User: The target is an antibiotic biosynthesis monooxygenase from Acidobacteriaceae, and the binder is an 80-residue minibinder.
Target sequence: MICRAWRAEAENELADTYQNVALTKVIPSIEARKIPGFLHIDVLRRPLSAERVEFMTLMWFDSAESIKAFVGEDSEASYLPTDITSVLARYDHRASHFEVVAQRPQKA
Starting binder, our first incumbent: QNSSSSSEEEEEEEEEEEEEEEELIEELRILFQAAIDLFRKLKSLASSSSASAAIRARIIRLIDTVSQAISQLFIAINAQ

Modelled complex:
């Protein structure tokens, strides 16, 4: 299992617009592709400064082949639709991949 | 009366309306990008050391207005 991390920053004035674009358009379009081995996606948000909000998108895939099905042979290339990148002040041009070495779910 | 002919005219009218609506949505996408470009320019101007405090305050109000317009353009383009 691999966690693919993608970091971005939005100006405070555009942060809610970015979040809306990501959650209502971009992520649903990715989910609609039914990528084999794409398991889960989290979108995280925190204040970074008086001027910026930081976002982190975490995607879990069961294999590197699944990631290549998402973005192609250069699997660390960022997925950069114009709708996302135009509302961001800064974003990763390459995603970071982490091997998941443990999962320890807790009971609710 | 030829109901088949009347049905074809209704279908053609619906197709033309859908094409016109899609053209309007594409124009709104262009405006969405232009509004983001304007937002970026206004942010740059607000950071300029040559701007007076009074002018900078006006630019900041414009930034807020343009950011709200960007949000509304996105909603209009992607109405569910």
């Amino acid at each position: 299992m691999i966690c693919r991390a993608w970091r971005a920053e939005a100006e405070n004035e555009l942060a809610d617009t970015y979040q809306n674009v990501a959650l209502t358009k971009v992520i649903p379009s990715i989910e609609a592709r039914k990528i084999p081995g794409f398991l889960h996606i989290d979108v995280l948000r925190r204040p970074l400064s008086a001027e910026r909000v930081e976002f982190m998108t975490l995607m879990w895939f069961d294999s590197a082949e699944s990631i290549k099905a998402f973005v192609g042979e250069d699997s660390e290339a960022s997925y950069l639709p114009t709708d996302i990148t135009s509302v961001l002040a800064r974003y990763d041009h390459r995603a970071s991949h982490f091997e998941v070495v443990a999962q320890r779910p807790q009971k609710a | 009366q030829n109901s088949s002919s009347s049905s074809e005219e209704e279908e053609e009218e619906e197709e033309e309306e859908e094409e016109e609506e899609e053209e309007l949505i594409e124009e709104l996408r262009i405006l969405f990008q232009a509004a983001i470009d304007l937002f970026r320019k206004l942010k740059s101007l607000a950071s300029s050391s040559s701007a007076s405090a009074a002018i900078r305050a006006r630019i900041i109000r414009l930034i807020d207005t343009v950011s709200q317009a960007i949000s509304q353009l996105f909603i209009a383009i992607n109405a569910q």
Everything said here about structure or binding is computed, not measured in a laboratory. Take R40Y+D64H+F74E first, with R40 on helix 1 and the other two on helix 2. If we swap in that variant, does the binder hold onto the target any differently?

Reply: Yes, it is predicted to lose hold, so the incumbent stays. R40 forms a salt bridge with the target's E11 and hydrogen-bonds to the backbone of its S86 and L88; Y40 only packs against E11 and L14. E74 still touches the target's T17, N20 and V21 and hydrogen-bonds to N20, but gives up F74's contact with K25. H64 grazes the target's E13 much as D64 did. Losing R40's charge opposite E11 may contribute, but the three mutations can't be separated.

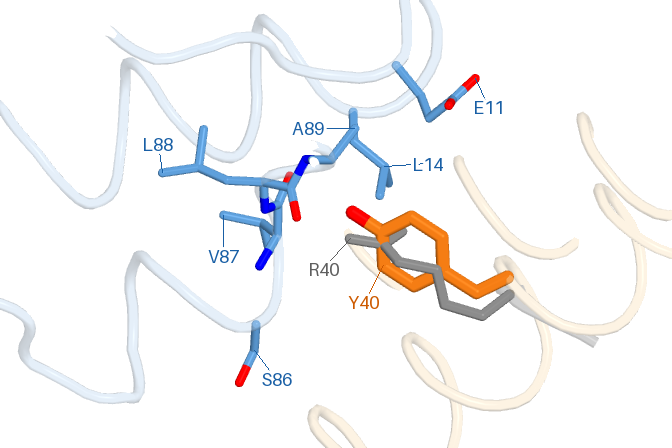
Close-up of R40Y, with the old side chain gray, the new one orange and the target's E11, L14, S86, V87, L88 and A89 blue. The close-ups each come from a single predicted structure, whose polar contacts are dashed; the discussion ignores those that don't recur across predictions.

User: Now A69V, on helix 2. If it were the only difference from the incumbent, would binding remain the same?

Reply: Yes, predicted binding is about the same, and the incumbent is kept. Neither A69 nor V69 makes a lasting contact with the target. A slightly larger nonpolar side chain probably matters little where it meets nothing on the other protein.

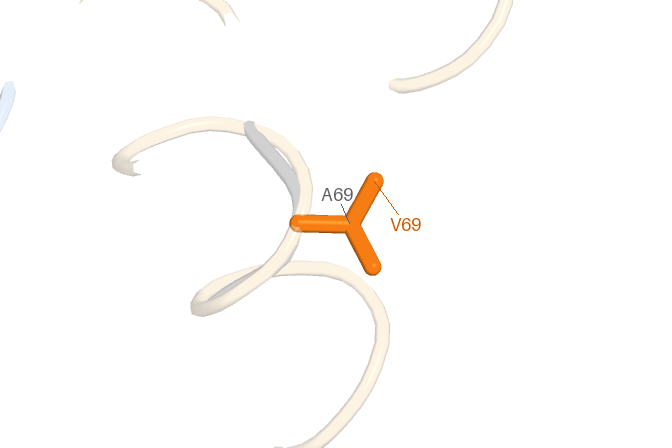
Close-up of A69V, where no target residue is near enough to be drawn.

User: Weaker or stronger: the binder with I36L, on helix 1?

Reply: Neither, according to the predictions; the incumbent stays. I36 rests on the target's S86, and so does L36. Around it, the binder's Q33 loses its hydrogen bond to S86 while S71 gains one to the target's T17. Isoleucine and leucine are similar in size and both nonpolar, which likely explains the even result.

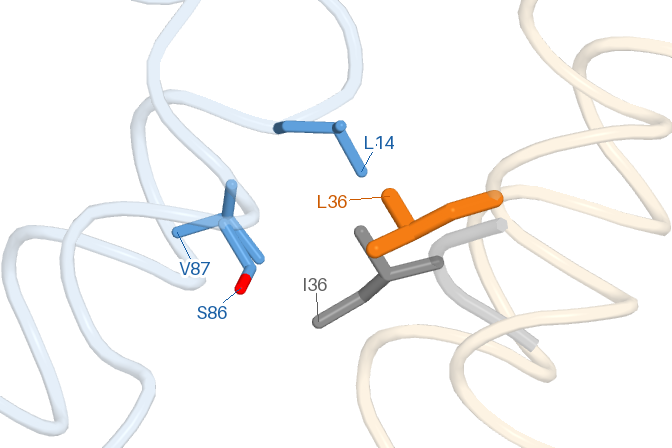
Close-up of I36L beside the target's L14, S86 and V87.

User: F39 is also on helix 1. If we swap in the F39Q variant, does the binder hold on any differently?

Reply: Yes, it is predicted to lose hold by a wide margin, and the incumbent remains. F39 lies against the target's E11, E13 and L14. With Q39, the model finds no trustworthy placement for the binder, so there are no new contacts to compare. A plausible reason is that glutamine, polar and without a ring, can't replace phenylalanine's broad nonpolar surface.

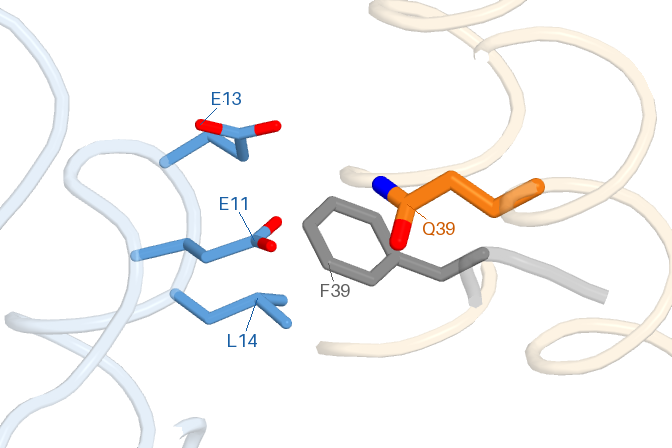
Close-up of F39Q beside the target's E11, E13 and L14.

User: If I70L, on helix 2, were the only difference from the incumbent, would binding remain the same?

Reply: No, it is predicted to decrease, so I70 is kept. Both I70 and L70 pack against the target's L14. Elsewhere, the binder's Q33 loses its hydrogen bond to S86 and I36 its packing there, while S71 and F74 gain contact with T17. These mixed changes don't clearly explain the drop.

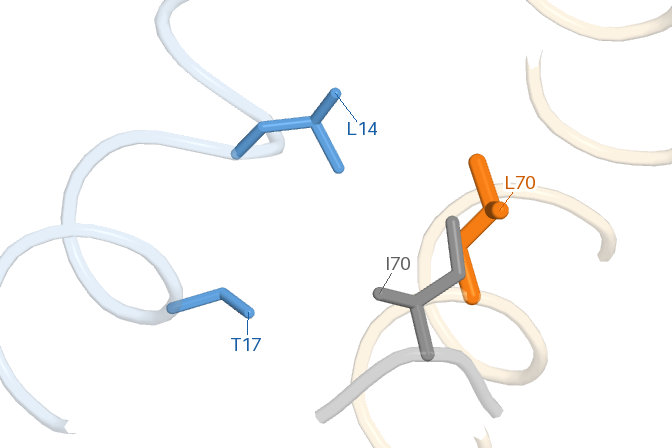
Close-up of I70L beside the target's L14 and T17.

User: Weaker or stronger: the binder with K43R+I70F+F74Y? K43 is on helix 1, the others on helix 2.

Reply: Much weaker, by prediction, and the incumbent stands. K43 has a salt bridge with the target's E13, I70 packs on L14, and F74 covers N20, V21 and K25. The variant gets no reliable bound pose, so the fate of those contacts is unknown. K43R keeps the positive charge, so charge loss isn't the explanation, and the blame can't be divided among the three.

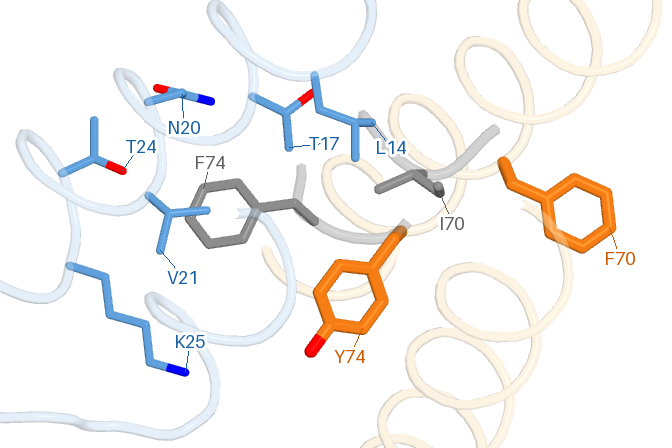
Close-up of I70F and F74Y, with the variant laid onto the earlier design's pose, near the target's L14, T17, N20, V21, T24 and K25.

User: Next is R40E+K43E+S71A, two mutations on helix 1 and one on helix 2. If we swap in that variant, does the binder hold on any differently?

Reply: Yes, it is predicted to lose hold badly; the incumbent is unchanged. R40 and K43 form salt bridges with the target's E11 and E13 respectively, and S71 only brushes T17. No dependable complex emerges for the variant. Placing two glutamates opposite two acidic target residues probably causes repulsion, though the joint test doesn't give either one the blame, or clear S71A.

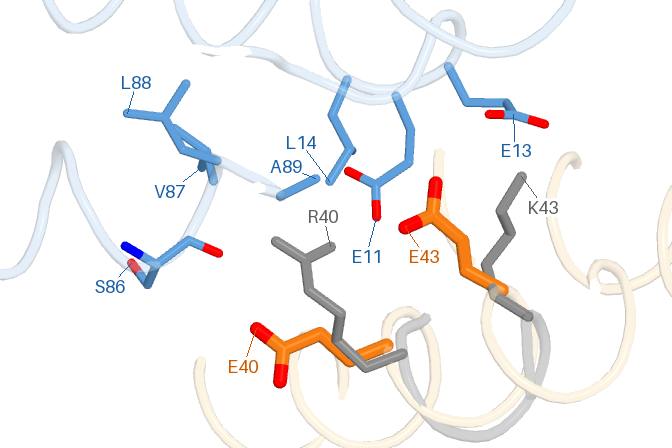
Close-up of R40E and K43E, with the variant laid onto the earlier design's pose, near the target's E11, E13, L14, S86, V87, L88 and A89.

User: If I63M, on helix 2, were the only difference from the incumbent, would binding remain the same?

Reply: No, it is predicted to decrease, and I63 stays. I63 packs against the target's E13, whereas M63 hardly reaches it. That lost packing is a likely reason, as both side chains are nonpolar.

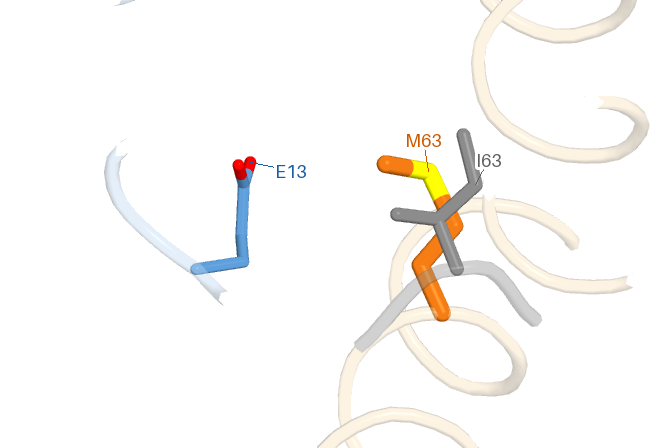
Close-up of I63M beside the target's E13.

User: Weaker or stronger: the binder with I36R+K43A on helix 1 and D64L on helix 2?

Reply: Much weaker in the predictions, so the incumbent is retained. I36 packs on the target's S86, K43 pairs with E13, and D64 makes only slight contact with E13. The variant has no believable bound arrangement. K43A removes the positive charge facing E13, which may hurt, but its share can't be told from that of the other two.

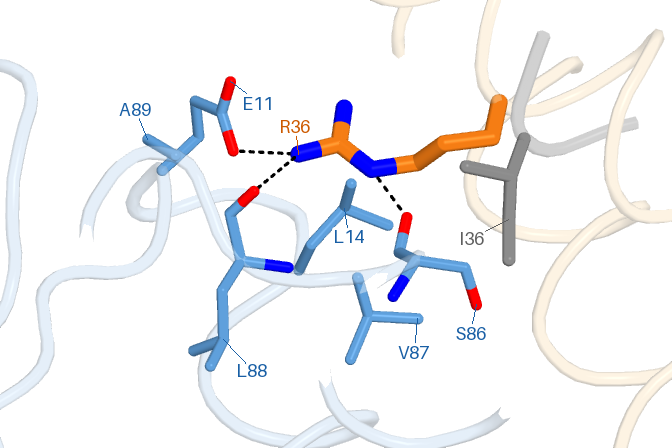
Close-up of I36R beside the target's E11, L14, S86, V87, L88 and A89.

User: What about D64N alone: does swapping it in change the binder's hold?

Reply: Not really; the predicted hold is about the same, and the incumbent stays. D64 and N64 both just graze the target's E13. Removing the negative charge seems to matter little at such a marginal contact.

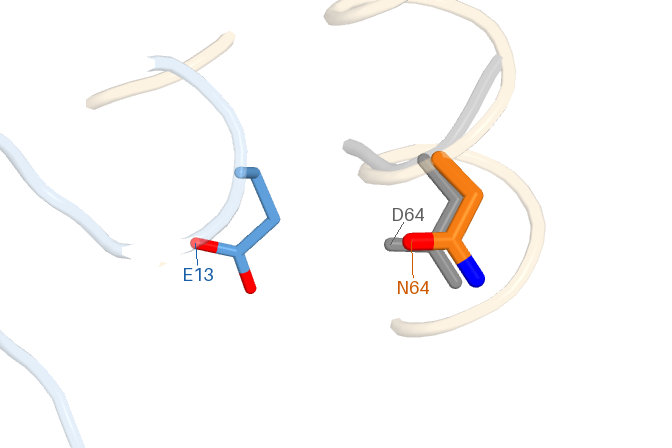
Close-up of D64N beside the target's E13.

User: If N78I, near the end of helix 2, were the only difference from the incumbent, would binding remain the same?

Reply: No, it is predicted to increase, and N78I becomes part of the new incumbent. N78 packs on the target's K25; I78 keeps that contact and adds V21. The binder's R29 and F32 also gain packing on D83, while F74 gives up N20 and K25 for T17. A nonpolar side chain probably suits V21 better than polar asparagine does.

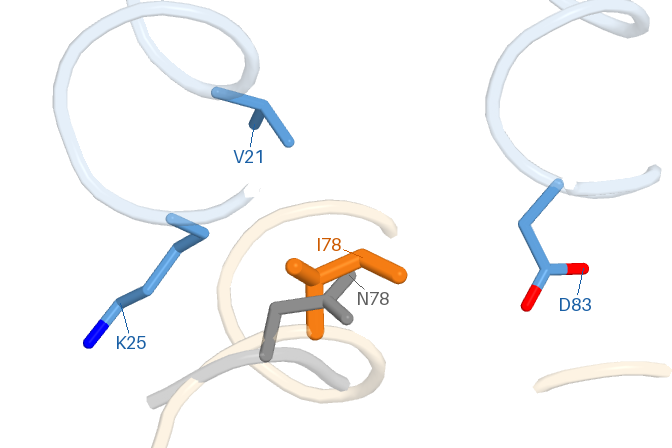
Close-up of N78I, with the old binder laid onto the new pose, near the target's V21, K25 and D83.

User: On that new incumbent, weaker or stronger: the binder with F39Y?

Reply: Weaker, it is predicted, so F39 stays. Y39 keeps the packing on the target's E11, E13 and L14 and even adds hydrogen bonds to E11 and E13. Meanwhile, the binder's R29 loses its packing on D83. The extra hydrogen bonds evidently don't bring a better prediction, and the contacts alone don't fully explain why.

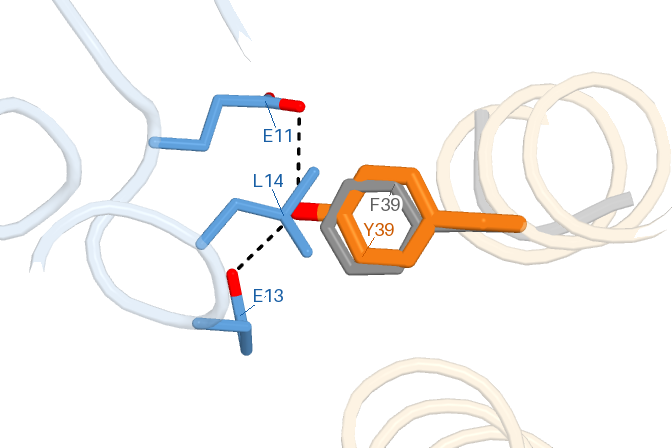
Close-up of F39Y beside the target's E11, E13 and L14.

User: Consider F39H+K43Y+F74N. If we swap in that variant, does the binder hold on any differently?

Reply: Yes, it is predicted to lose hold heavily; the incumbent stays. F39 packs on the target's E11, E13 and L14, K43 pairs with E13, and F74 now covers T17, V21, D83, I84 and V87. The model can't place the variant with any assurance. Swapping F74 for small, polar asparagine could plausibly expose that nonpolar patch, but all three mutations arrive together.

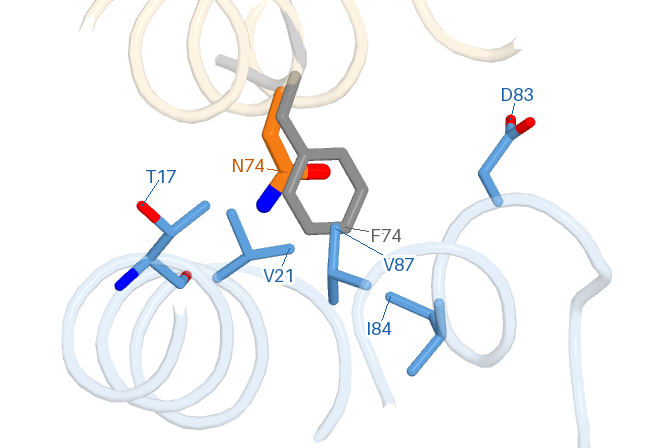
Close-up of F74N, with the variant laid onto the earlier design's pose, near the target's T17, V21, D83, I84 and V87.

User: If F39I were the only difference from the incumbent, would binding remain the same?

Reply: No, it is predicted to decrease sharply, and F39 is kept. I39 still packs on the target's L14 but loses E11 and E13. The binder's I70 also loses L14, and R29 and F32 lose D83. Isoleucine is nonpolar but smaller and has no ring, so greasiness alone seems insufficient here.

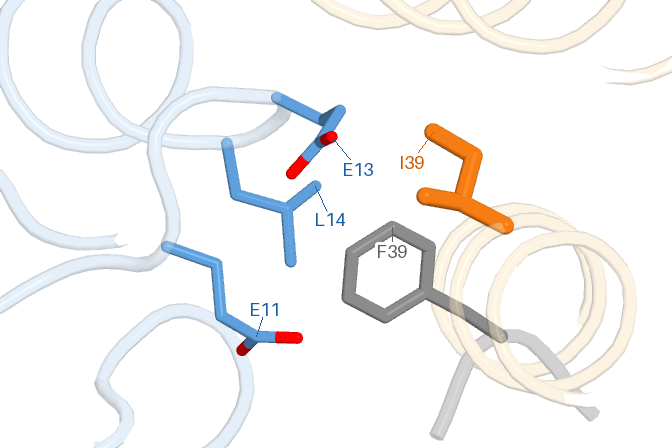
Close-up of F39I beside the target's E11, E13 and L14.

User: Weaker or stronger: the binder with F39H on its own?

Reply: Weaker, by prediction, though not as severely as with F39I; the incumbent stands. H39 packs on the target's E11 and L14 and hydrogen-bonds to E13. But the binder's R40 loses its salt bridge with E11. Histidine keeps an aromatic ring, which may soften the loss, yet it is smaller and more polar than phenylalanine.

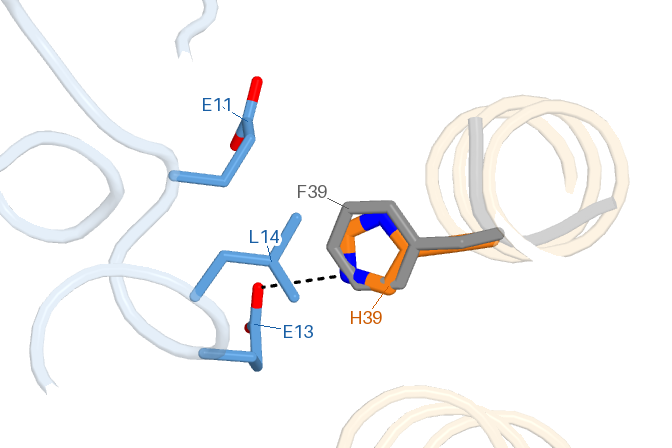
Close-up of F39H beside the target's E11, E13 and L14.

User: Now R40L+F74L+A79G, with residue 79 in the loop after helix 2. If we swap in that variant, does the binder hold on any differently?

Reply: Yes, it is predicted to hold on better, and all three mutations enter the new incumbent. L40 has no steady target contact, so R40's salt bridge with E11 and its hydrogen bonds to the backbone of S86 and L88 are gone. K43 now pairs with E11 as well. L74 packs on the target's V21 and D83, a smaller set than F74 had, and G79's backbone hydrogen-bonds to K25. K43's added pairing may offset the loss of R40's charge, but the gain can't be assigned to any one mutation.

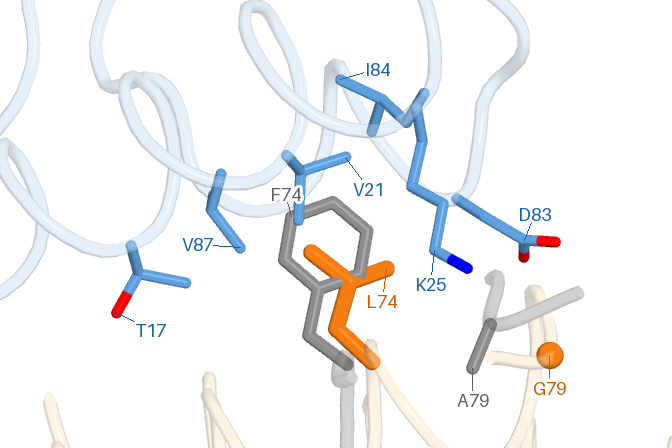
Close-up of F74L and A79G beside the target's T17, V21, K25, D83, I84 and V87.

User: If L74Y were the only difference from this incumbent, would binding remain the same?

Reply: No, it is predicted to decrease greatly, so L74 stays. Y74 still packs on the target's V21 and D83, but the binder's R29 and F32 both lose their packing on D83. Tyrosine's larger, more polar side chain may disturb those neighbors.

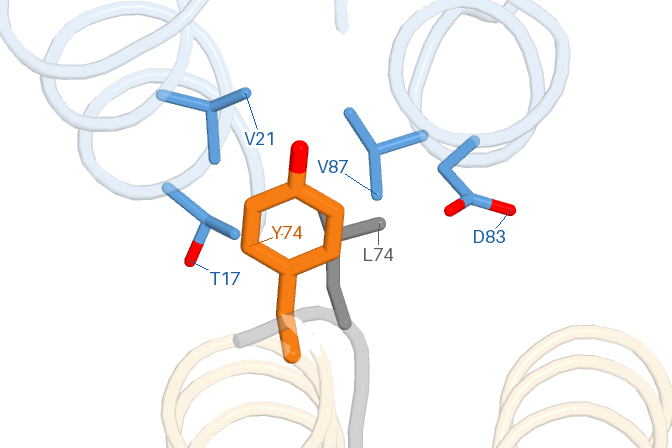
Close-up of L74Y beside the target's T17, V21, D83 and V87.

User: Weaker or stronger: the binder with Q33N+L40R+L74Y?

Reply: Weaker, it is predicted, and the incumbent is kept. The binder shifts on the target. R40 regains its salt bridge with E11 and its hydrogen bonds to the backbone of S86 and L88, and Y74 hydrogen-bonds to T24. But N33 loses Q33's hydrogen bond to S86, and R29 loses its salt bridge with D83 and lies near K25, a like charge. That may offset the gains, though the three mutations can't be ranked.

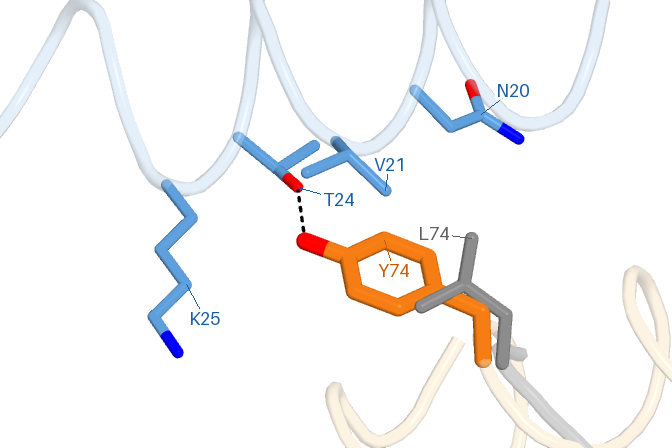
Close-up of L74Y, with the old binder laid onto the new pose, near the target's N20, V21, T24 and K25.

User: And F32A, on helix 1: does swapping it in change the binder's hold?

Reply: Yes, the predicted hold is far poorer, and F32 stays. F32 packs on the target's D83, S86 and V87; A32 has no steady contact there. The binder's Q33 also loses its hydrogen bond to S86, while L74 picks up I84 and V87. Alanine is probably just too small to fill phenylalanine's place.

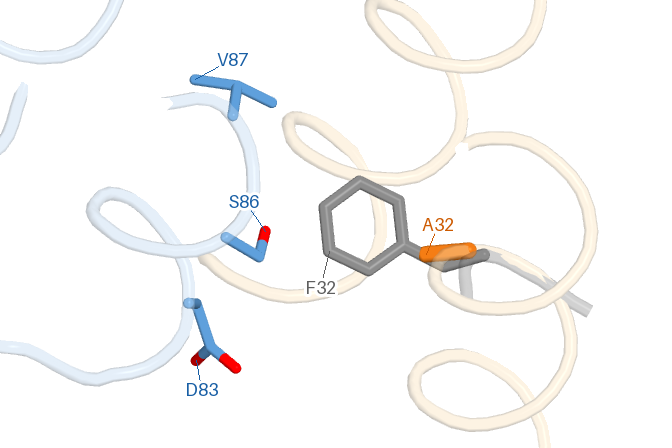
Close-up of F32A beside the target's D83, S86 and V87.

User: Which design stands best, and what does this target want from a binder?

Reply: The best by prediction is the incumbent carrying R40L+F74L+N78I+A79G relative to the start.
Best design: QNSSSSSEEEEEEEEEEEEEEEELIEELRILFQAAIDLFLKLKSLASSSSASAAIRARIIRLIDTVSQAISQLLIAIIGQ

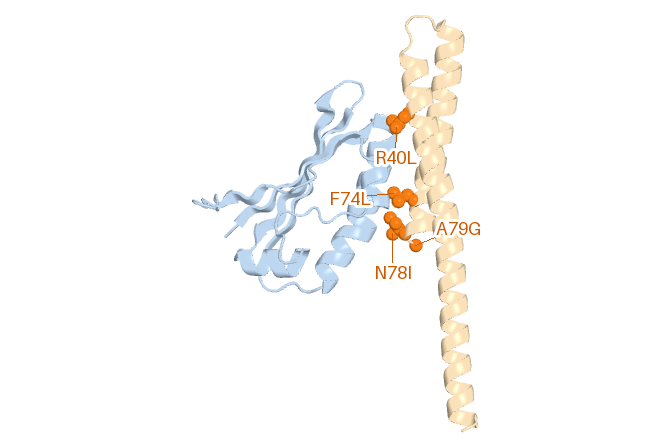
The whole complex, target pale blue and binder pale orange, with the side chains that differ from the start as orange spheres.

The predictions favor two large aromatic anchors on helix 1. F39 covers the target's E11, E13 and L14: tyrosine and histidine are predicted to weaken binding there, and glutamine and isoleucine to weaken it far more. F32 covers D83, S86 and V87, and shrinking it to alanine is predicted to be very costly.

On helix 2, they favor nonpolar side chains of fitting shape: isoleucine rather than methionine at 63, isoleucine rather than leucine at 70, and isoleucine rather than asparagine at 78, by V21 and K25. At 74, leucine is favored over tyrosine; whether it beats the original phenylalanine is untested by itself. Position 36 accepts isoleucine or leucine equally.

For charge, keep K43 facing E11 and E13. Every variant that changes it is predicted to be much weaker, though always alongside other mutations. R40's salt bridge seems dispensable, since the best design lacks it, but that too was only tested in company. Avoid adding acidic side chains opposite E11 and E13, a caution that rests on chemistry and one combined variant. Positions 64 and 69 carry little of the interface: D64N and A69V are both predicted to change almost nothing.